Client: This site on a Pseudomonas immunity protein mixes aromatic and aliphatic side chains with acids and amides, largely on helices. How can an antibody Fv cover the greasy parts while satisfying the polar groups between them?

The target is: MSYLESVIINEPIADVLTAFIPRVPYQTIDYLYVQFKFEVIANGELIEVYKQLFKDGVFVKNEKGQPMKGPNWSVPDFVTLNKYRADTLDTPSNPV

The starting Fv is: VH: EVQLVQSGPELKKPGASVKVSCKASGYTYTHYLFNWVRQAPGQGLEWMGWITSVEDDTTYADDFKGRFVFSLDTSVSTAYLQISSLKAEDTAVYYCERLGKPSNWGQGTLVTVSS VL: DIQVTQSPSSLSASVGDRVTITCITSTDPLSIFNWYQQKPGKVPKLLISGASRLQPGVPSRFSGSGSGTDFTLTISSLQPEDVATYYCLQLYLDLLTFGQGTKVEIK

Computed backbone of the complex, before any changes:
Amino acid sequence: MSYLESVIINEPIADVLTAFIPRVPYQTIDYLYVQFKFEVIANGELIEVYKQLFKDGVFVKNEKGQPMKGPNWSVPDFVTLNKYRADTLDTPSNPV
Amino acid sequence: EVQLVQSGPELKKPGASVKVSCKASGYTYTHYLFNWVRQAPGQGLEWMGWITSVEDDTTYADDFKGRFVFSLDTSVSTAYLQISSLKAEDTAVYYCERLGKPSNWGQGTLVTVSS
Amino acid sequence: DIQVTQSPSSLSASVGDRVTITCITSTDPLSIFNWYQQKPGKVPKLLISGASRLQPGVPSRFSGSGSGTDFTLTISSLQPEDVATYYCLQLYLDLLTFGQGTKVEIK
């Protein structure tokens, strides 16, 4: 299971958006949810959480209308805890 | 269930313009996201780019920057592809697509450009 | 920038043969790979997402594998209804790139 797939499946939508926007654009995250957790798209959850993150000051928009980190932005726990790094996502292949 | 229905085939002369439509039904979301894919006769699939209503954001693949313009009319749930200054090499089937469950492709629109 | 090389461009095999199609990318482990089937005169159909996730209704003889730069679609026992052109698709950031396609025929 890839890093992106594991994050999409296991982490709250808000944390996914907070960790990846703006480097990974919204439409890419939408596409990942369609593939790995379709109910998030089918239920309209992704867009509603995205809107809420702007209301919460996690994101703000620049002069061009593009998202950027807001005053209440903070790094999500799964990033600070190194939850999905290569040593936690790799299948062990050590010979016994 | 999402269904994508595209406008009918077009026969055009070089230098003309064409506008292909892709109407979505079954959308219950507050946003739209569509891919456009080209397939010239006997050739493979080419990703042209995508458009979303969320950021008023459009991405074009490098070969499609210029004469190709995507747009959305969310009031009628319709995506559009406009091609200006048509060339013979623009002859192809043009698909709109929304990845989903199941994956949803429009039926394709054949655009033929000949003198 | 991103190049996806799909091989072979065509193949001809007998019913029951094991068929393997490969896509090689020049990039980045953060890519996602999908596989599509297009039967003659039909729209493309998604077979496999995320390199190995088989889509509902797709026969179990289809499988996908790979990571990093090398990705493979396998048909374990080719059937007559599998005559089609197969495409890989790479997603990286905001860009999608199709492989050139592999036309599969029965001998």

Consultant: All structures and outcomes here come from a prediction model and may not reflect real binding. Numbering is sequential along each chain. Binder residues carry VH or VL, and the rest are the target's. Each step edits the parent, meaning the best design so far.

Client: Is VH T52S + VH S103T predicted to strengthen or weaken binding?

Consultant: Neither; predicted binding stays about the same, and the parent stays. In CDR-H2, threonine and serine both only graze Q27, while VH position 103 in CDR-H3 has no lasting contact either way. Moving these methyl groups seems to matter little.

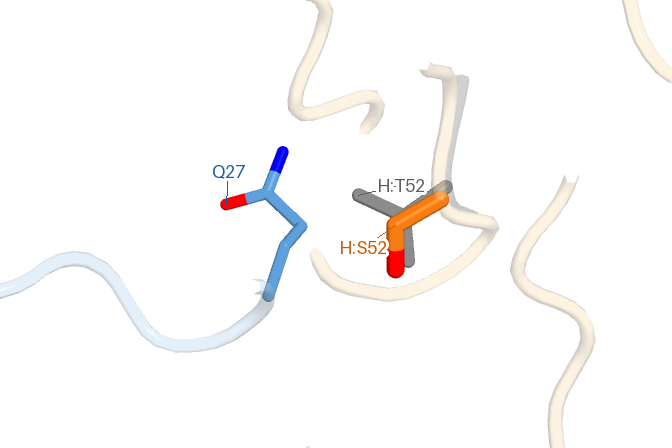
VH T52S near target Q27, with the old side chain gray, the new one orange and target residues blue. Only one of the repeated predictions is pictured each time, with dashes for its possible hydrogen bonds; the text counts only contacts that most of the models share.

Client: Does VH L33P undermine what the parent does well?

Consultant: Yes, severely, in the prediction, so it is dropped. The CDR-H1 leucine rests against Q27 and D30, whereas the proline variant has no reliable pose. Proline is shorter and restricts the backbone, so it may disturb both packing and loop shape.

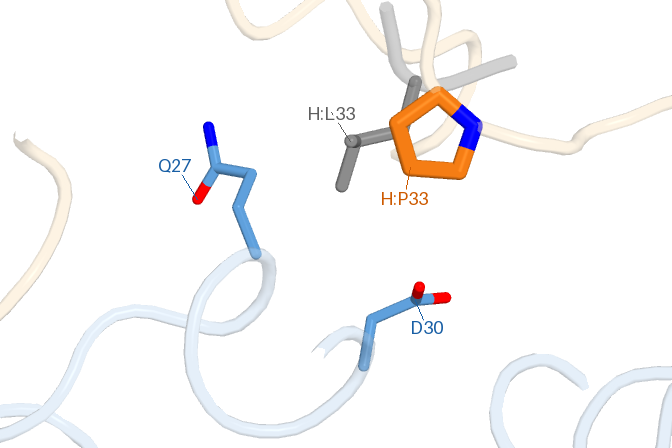
VH L33P beside target Q27 and D30.

Client: Should VH E55D + VH D57Q be considered a gain-of-binding variant?

Consultant: Yes, it is predicted to gain binding and becomes the parent. In CDR-H2, VH D55 keeps glutamate's hydrogen bond to Y50, and adds packing on Y50 and P67 and a salt bridge with K61. VH position 57 only brushes Q27, before and after. The shorter acid may place its charge better, though the edits share the credit.

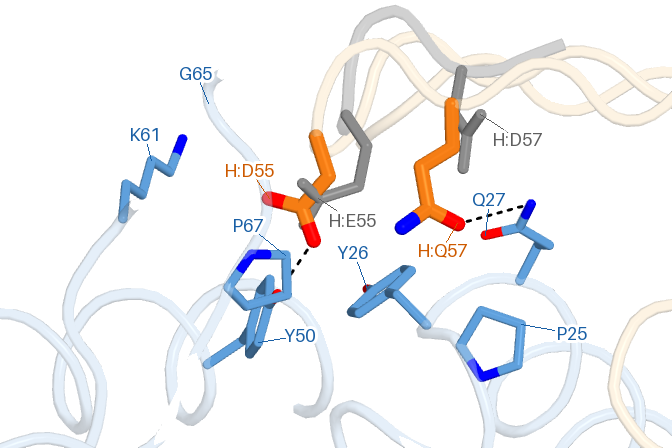
VH E55D + VH D57Q among target Y26, Q27, Y50, K61 and P67.

Client: How's binding affected by VH W50T + VH D55E?

Consultant: Hardly at all, by the prediction, so the parent stays. The CDR-H2 tryptophan covers Q27, T28 and Y31; threonine reaches only Q27. Glutamate retains the Y50 hydrogen bond but loses the K61 salt bridge. The pose shifts, and new contacts, including VH Y32 on I47, may compensate.

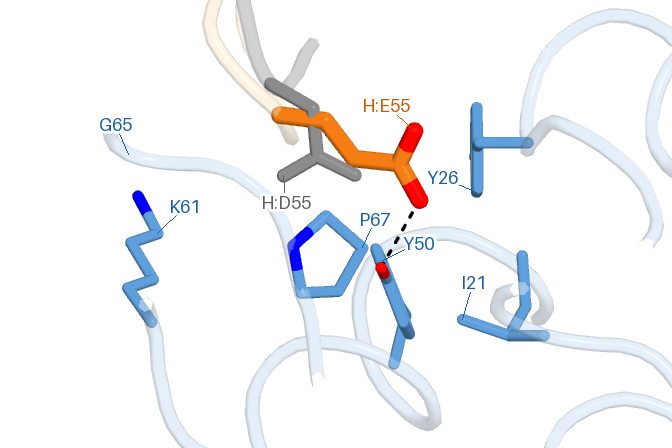
VH D55E with target Y26, Y50, K61 and P67.

Client: Does VH L99I make the association less stable?

Consultant: No, it is predicted to become more stable, and the edit is kept. This CDR-H3 leucine touches Y31 in the parent, while isoleucine touches both Y31 and V34. Branching nearer the backbone seems to suit this hydrophobic patch, although neighboring contacts also rearrange.

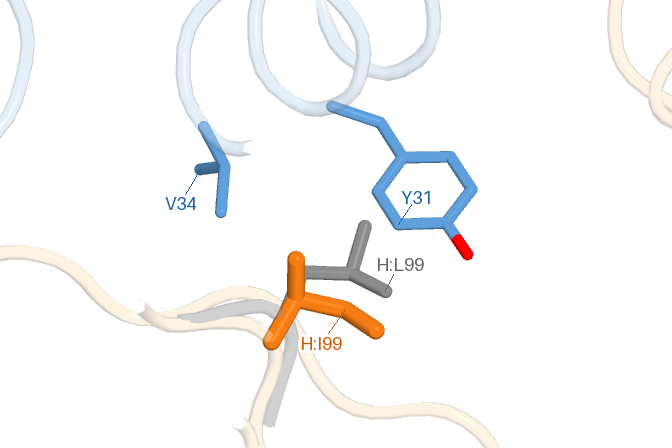
VH L99I against target Y31 and V34.

Client: Is VH L33S expected to strengthen or weaken binding?

Consultant: It is expected to weaken it greatly and is discarded. Leucine now lies against D30 and Y31, but serine scarcely reaches D30. A small polar group probably leaves that space unfilled.

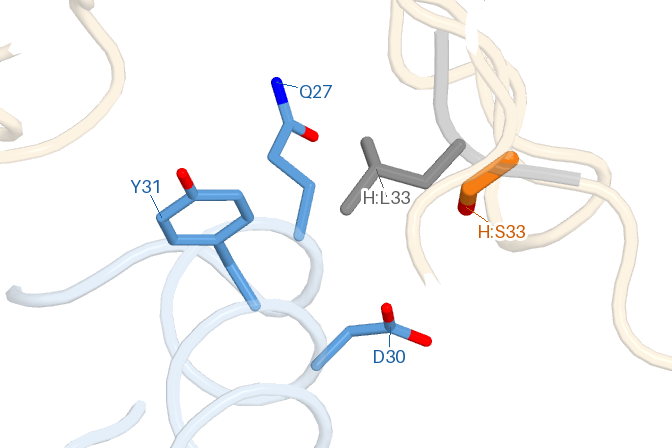
VH L33S near target Q27, D30 and Y31.

Client: Does VH L33I + VL L91N undermine the parent's strengths?

Consultant: Yes, predicted binding falls sharply, and the parent stays. Isoleucine packs on Y26, Q27 and D30 but leaves Y31. In CDR-L3, VL L91 covers T28, Y31 and L32, while asparagine just skims T28. The pose shifts too. Lost nonpolar cover around Y31 is a plausible cause, through either edit or both.

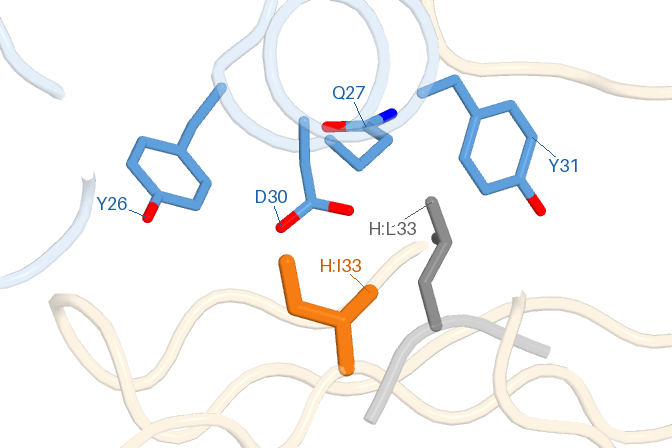
VH L33I with target Y26, Q27, D30 and Y31.

Client: Would you call VL G50K a gain-of-binding variant?

Consultant: No, it loses binding in the model and is dropped. The CDR-L2 glycine lightly touches E5, Q35 and F36. Lysine forms a salt bridge with E5 and packs on F36, but VL N34 loses its hydrogen bond to Q35, and CDR-L1 loses packing on Y3 and L4. The added bulk may displace its neighbors.

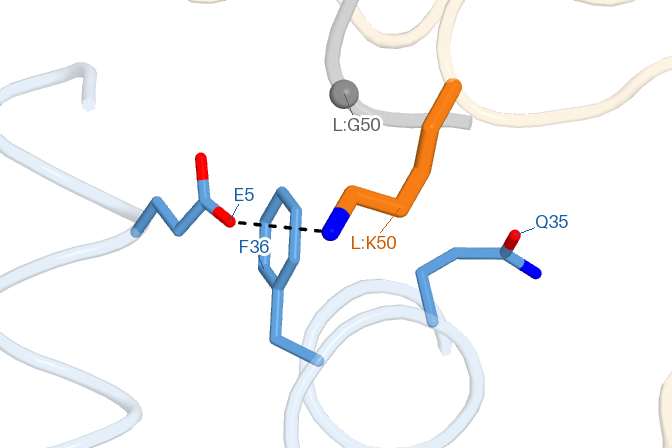
VL G50K beside target E5, Q35 and F36.

Client: How's binding affected by VH T52I + VL R53H?

Consultant: Positively, the prediction says, making this the parent. VH I52 extends threonine's contact with Q27 to Y26 and D30. In CDR-L2, histidine trades arginine's salt bridge with E5 for a hydrogen bond and packing there, while staying on F36. Both plausibly fit the surface more closely, but their contributions can't be separated.

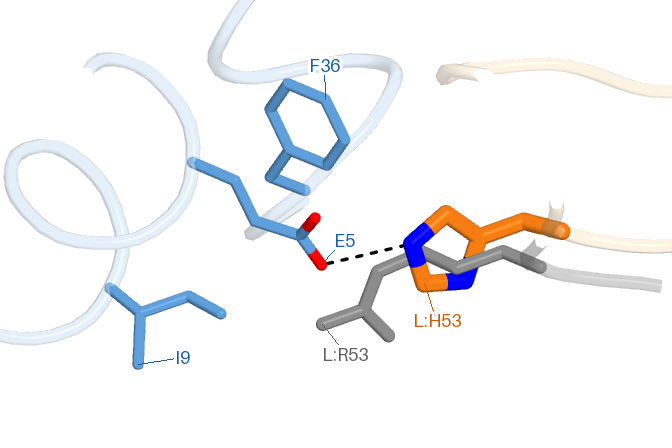
VL R53H near target E5, I9 and F36.

Client: Does VH Y29W + VH K101Y + VL Y92A make the association less stable?

Consultant: Yes, much less stable as modelled, so none is kept. In CDR-H1, tryptophan adds I41 to tyrosine's contacts with F38 and A42. In CDR-H3, VH K101 lies on F38, but its replacement moves to V34. VL A92 gives up a faint touch on R23. The pose shifts and VH H31 loses its hydrogen bond to D30, so the larger rings may be hard to accommodate.

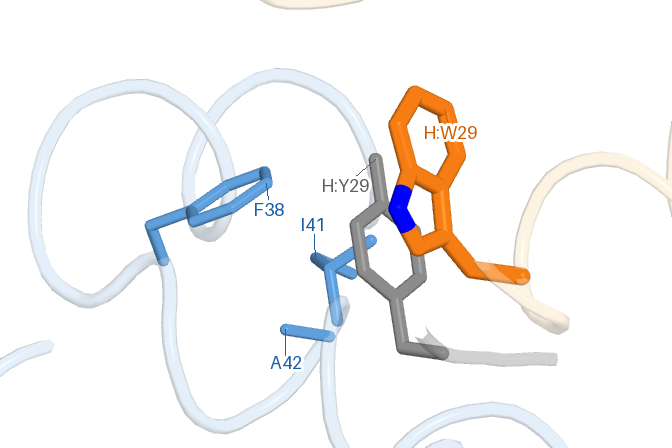
VH Y29W by target F38, I41 and A42, with the old binder laid onto the new pose.

Client: Is VH V54F + VH K101G + VL P29K predicted to strengthen or weaken binding?

Consultant: It is predicted to weaken it substantially, and the parent stays. The CDR-H2 valine nestles among Y26, I47 and Y50; phenylalanine leaves Y26 and reaches K51. Glycine gives up F38. In CDR-L1, lysine loses proline's packing on T91 and P92 and barely meets N94. With the pose shifting as well, no single edit can be blamed.

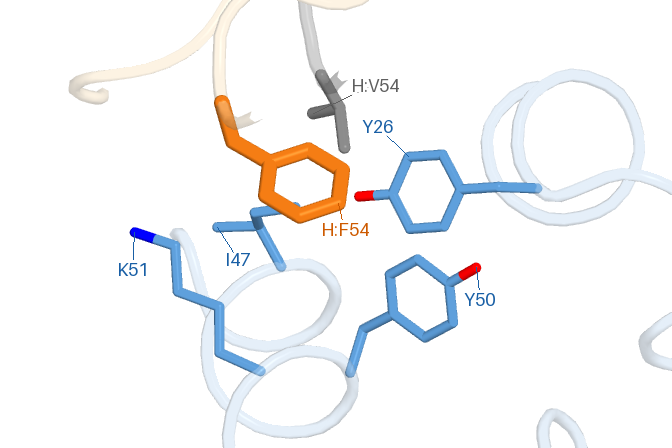
VH V54F among target Y26, I47, Y50 and K51.

Client: Does VH Q57K + VL H53R + VL L93I undermine what the parent has?

Consultant: Yes, predicted binding is weaker, and the set is dropped. VH position 57 stays marginal, and VL position 93 in CDR-L3 keeps its backbone hydrogen bond to T28. Arginine restores the E5 salt bridge but loses histidine's packing there, while VH V54 slips off Y50. That is consistent with histidine fitting better, without isolating it.

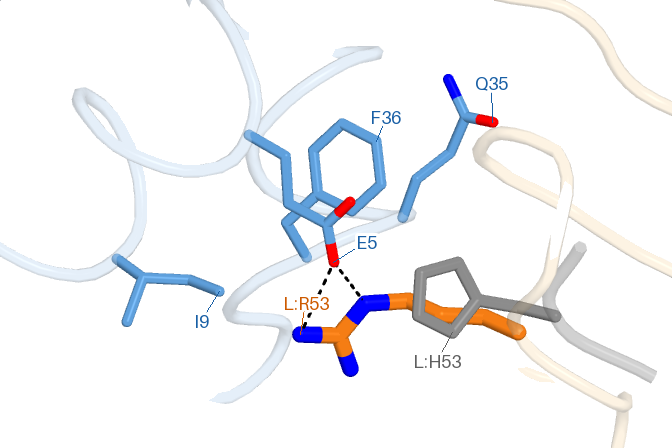
VL H53R with target E5, Q35 and F36.

Client: Does VH I99L + VL P29D + VL L93I count as a gain-of-binding variant?

Consultant: Yes, it gains predicted binding and becomes the parent. VL D29 exchanges proline's contacts with T91 and P92 for packing on Y3 and a salt bridge with R85. VL I93 keeps the T28 bond and adds packing on R23 and V24. Nearby, VL D28 gains a hydrogen bond to N94. VH L99 gives up V34, so the VL gains may outweigh a cost there.

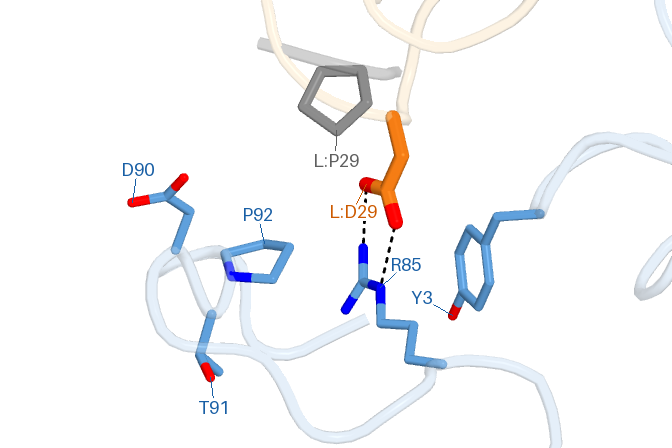
VL P29D near target Y3, R85, T91 and P92.

Client: How's binding affected by VH D55G + VH T59S + VL I93L?

Consultant: Negatively, in the model, so the parent stays. Glycine forfeits the K61 salt bridge, serine loses the CDR-H2 threonine's hydrogen bond to Q27, and leucine keeps R23 and T28 but leaves V24. Each removes an interaction, and the costs may add up.

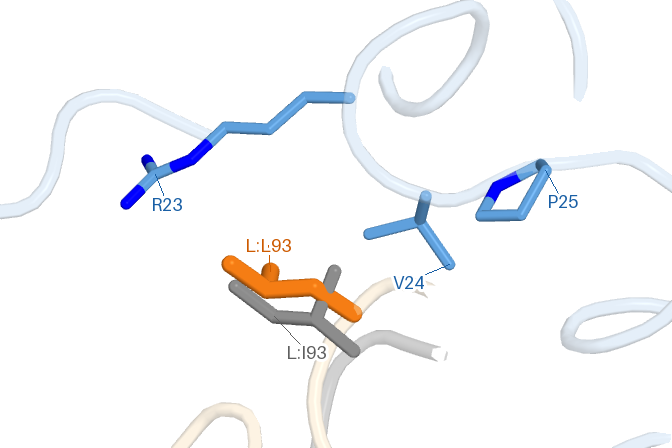
VL I93L beside target R23, V24 and P25.

Client: Does VH W50L + VH K101T + VL D28Q make the association less stable?

Consultant: Yes, it is predicted to be far less stable, and all are discarded. Leucine retains only Q27 of tryptophan's contacts, threonine scarcely reaches F38, and glutamine loses the N94 hydrogen bond. The pose shifts. Since losing the tryptophan is tolerated alongside VH D55E, I can't pin this on that ring alone.

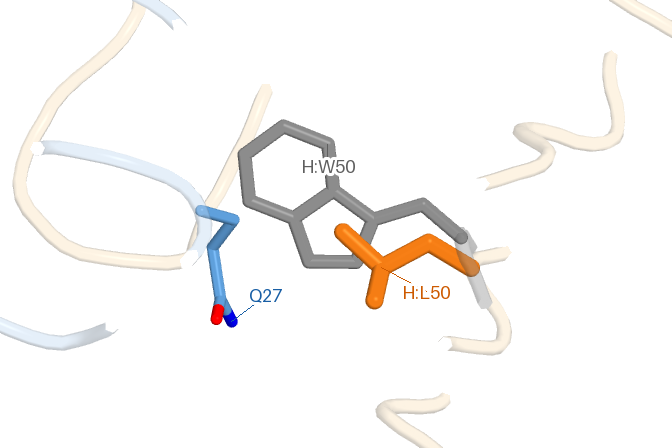
VH W50L by target Q27, with the old binder laid onto the new pose.

Client: Should VH V54G + VL L30R + VL S49Y strengthen or weaken binding?

Consultant: Neither; computed binding is about level, and the parent stays. Glycine abandons Y26, I47 and Y50, and the K61 salt bridge goes too. In CDR-L1, arginine loses leucine's packing on Y3 and N94 and hydrogen-bonds to the V96 backbone, but sits near the like charges of R23 and R85. The framework tyrosine adds F36 to serine's contact with Q35. Gains and losses may cancel.

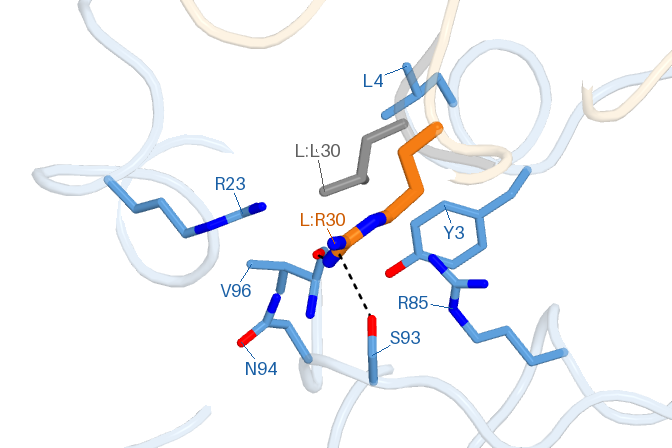
VL L30R among target Y3, R23, R85, N94 and V96.

Client: Does VH L33V + VL S49G undermine the parent's hold on the target?

Consultant: Yes, it is predicted to loosen it, so neither is kept. Valine loses leucine's packing on Y31 and only grazes D30, while glycine nearly loses Q35. Both shorter residues probably leave gaps, even though VL L91 regains Y31.

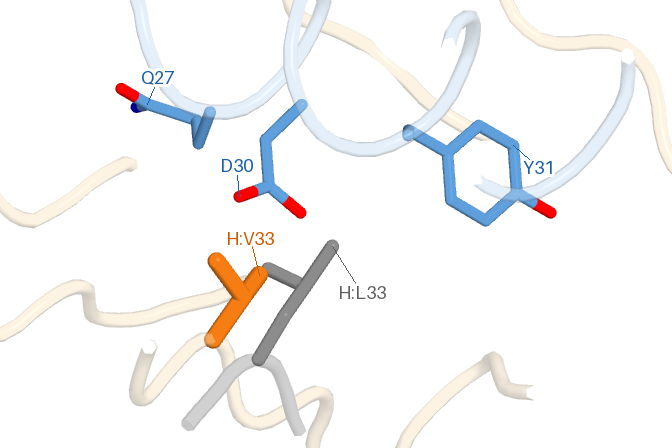
VH L33V near target Q27, D30 and Y31.

Client: Which design comes out best overall?

Consultant: The one carrying VH T52I + VH E55D + VH D57Q + VL P29D + VL R53H + VL L93I, with leucine restored at VH position 99. It is predicted to bind far better than the start, with a confidently modelled interface.

Its sequence is: VH: EVQLVQSGPELKKPGASVKVSCKASGYTYTHYLFNWVRQAPGQGLEWMGWIISVDDQTTYADDFKGRFVFSLDTSVSTAYLQISSLKAEDTAVYYCERLGKPSNWGQGTLVTVSS VL: DIQVTQSPSSLSASVGDRVTITCITSTDDLSIFNWYQQKPGKVPKLLISGASHLQPGVPSRFSGSGSGTDFTLTISSLQPEDVATYYCLQLYIDLLTFGQGTKVEIK

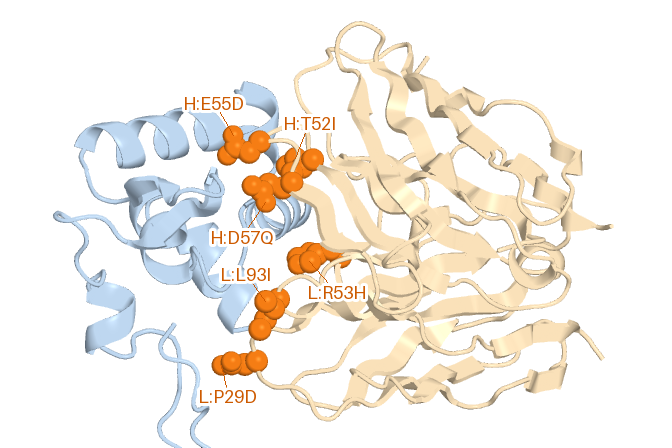
The final complex, with the target pale blue, the binder pale orange and side chains that differ from the start as orange spheres.

Client: So what does this target want from a binder?

Consultant: The predictions favor nonpolar cover along the helix from Y26 to Y31, supplied by VH L33, VH W50, VH I52, VH L99 and VL L91. Leucine at VH position 33 has the clearest support, since every variant replacing it fares worse. Isoleucine at VH position 99 also helps when changed alone. VH K101 appears useful for laying its long chain on F38, though it is never replaced alone.

Around that core, they favor short acids at VH position 55 and VL position 29, facing K61 and R85, and hydrogen bonds from VH H31 to D30 and VH T59 to Q27. VL H53 suits E5 and F36, and VL I93 suits R23 and V24. These preferences rest largely on combined edits.

They argue against proline or small residues at VH position 33, lysine in place of VL G50, and stripping cover from Y31 or F38. Above all, they discourage gaining a salt bridge at the expense of the surrounding fit.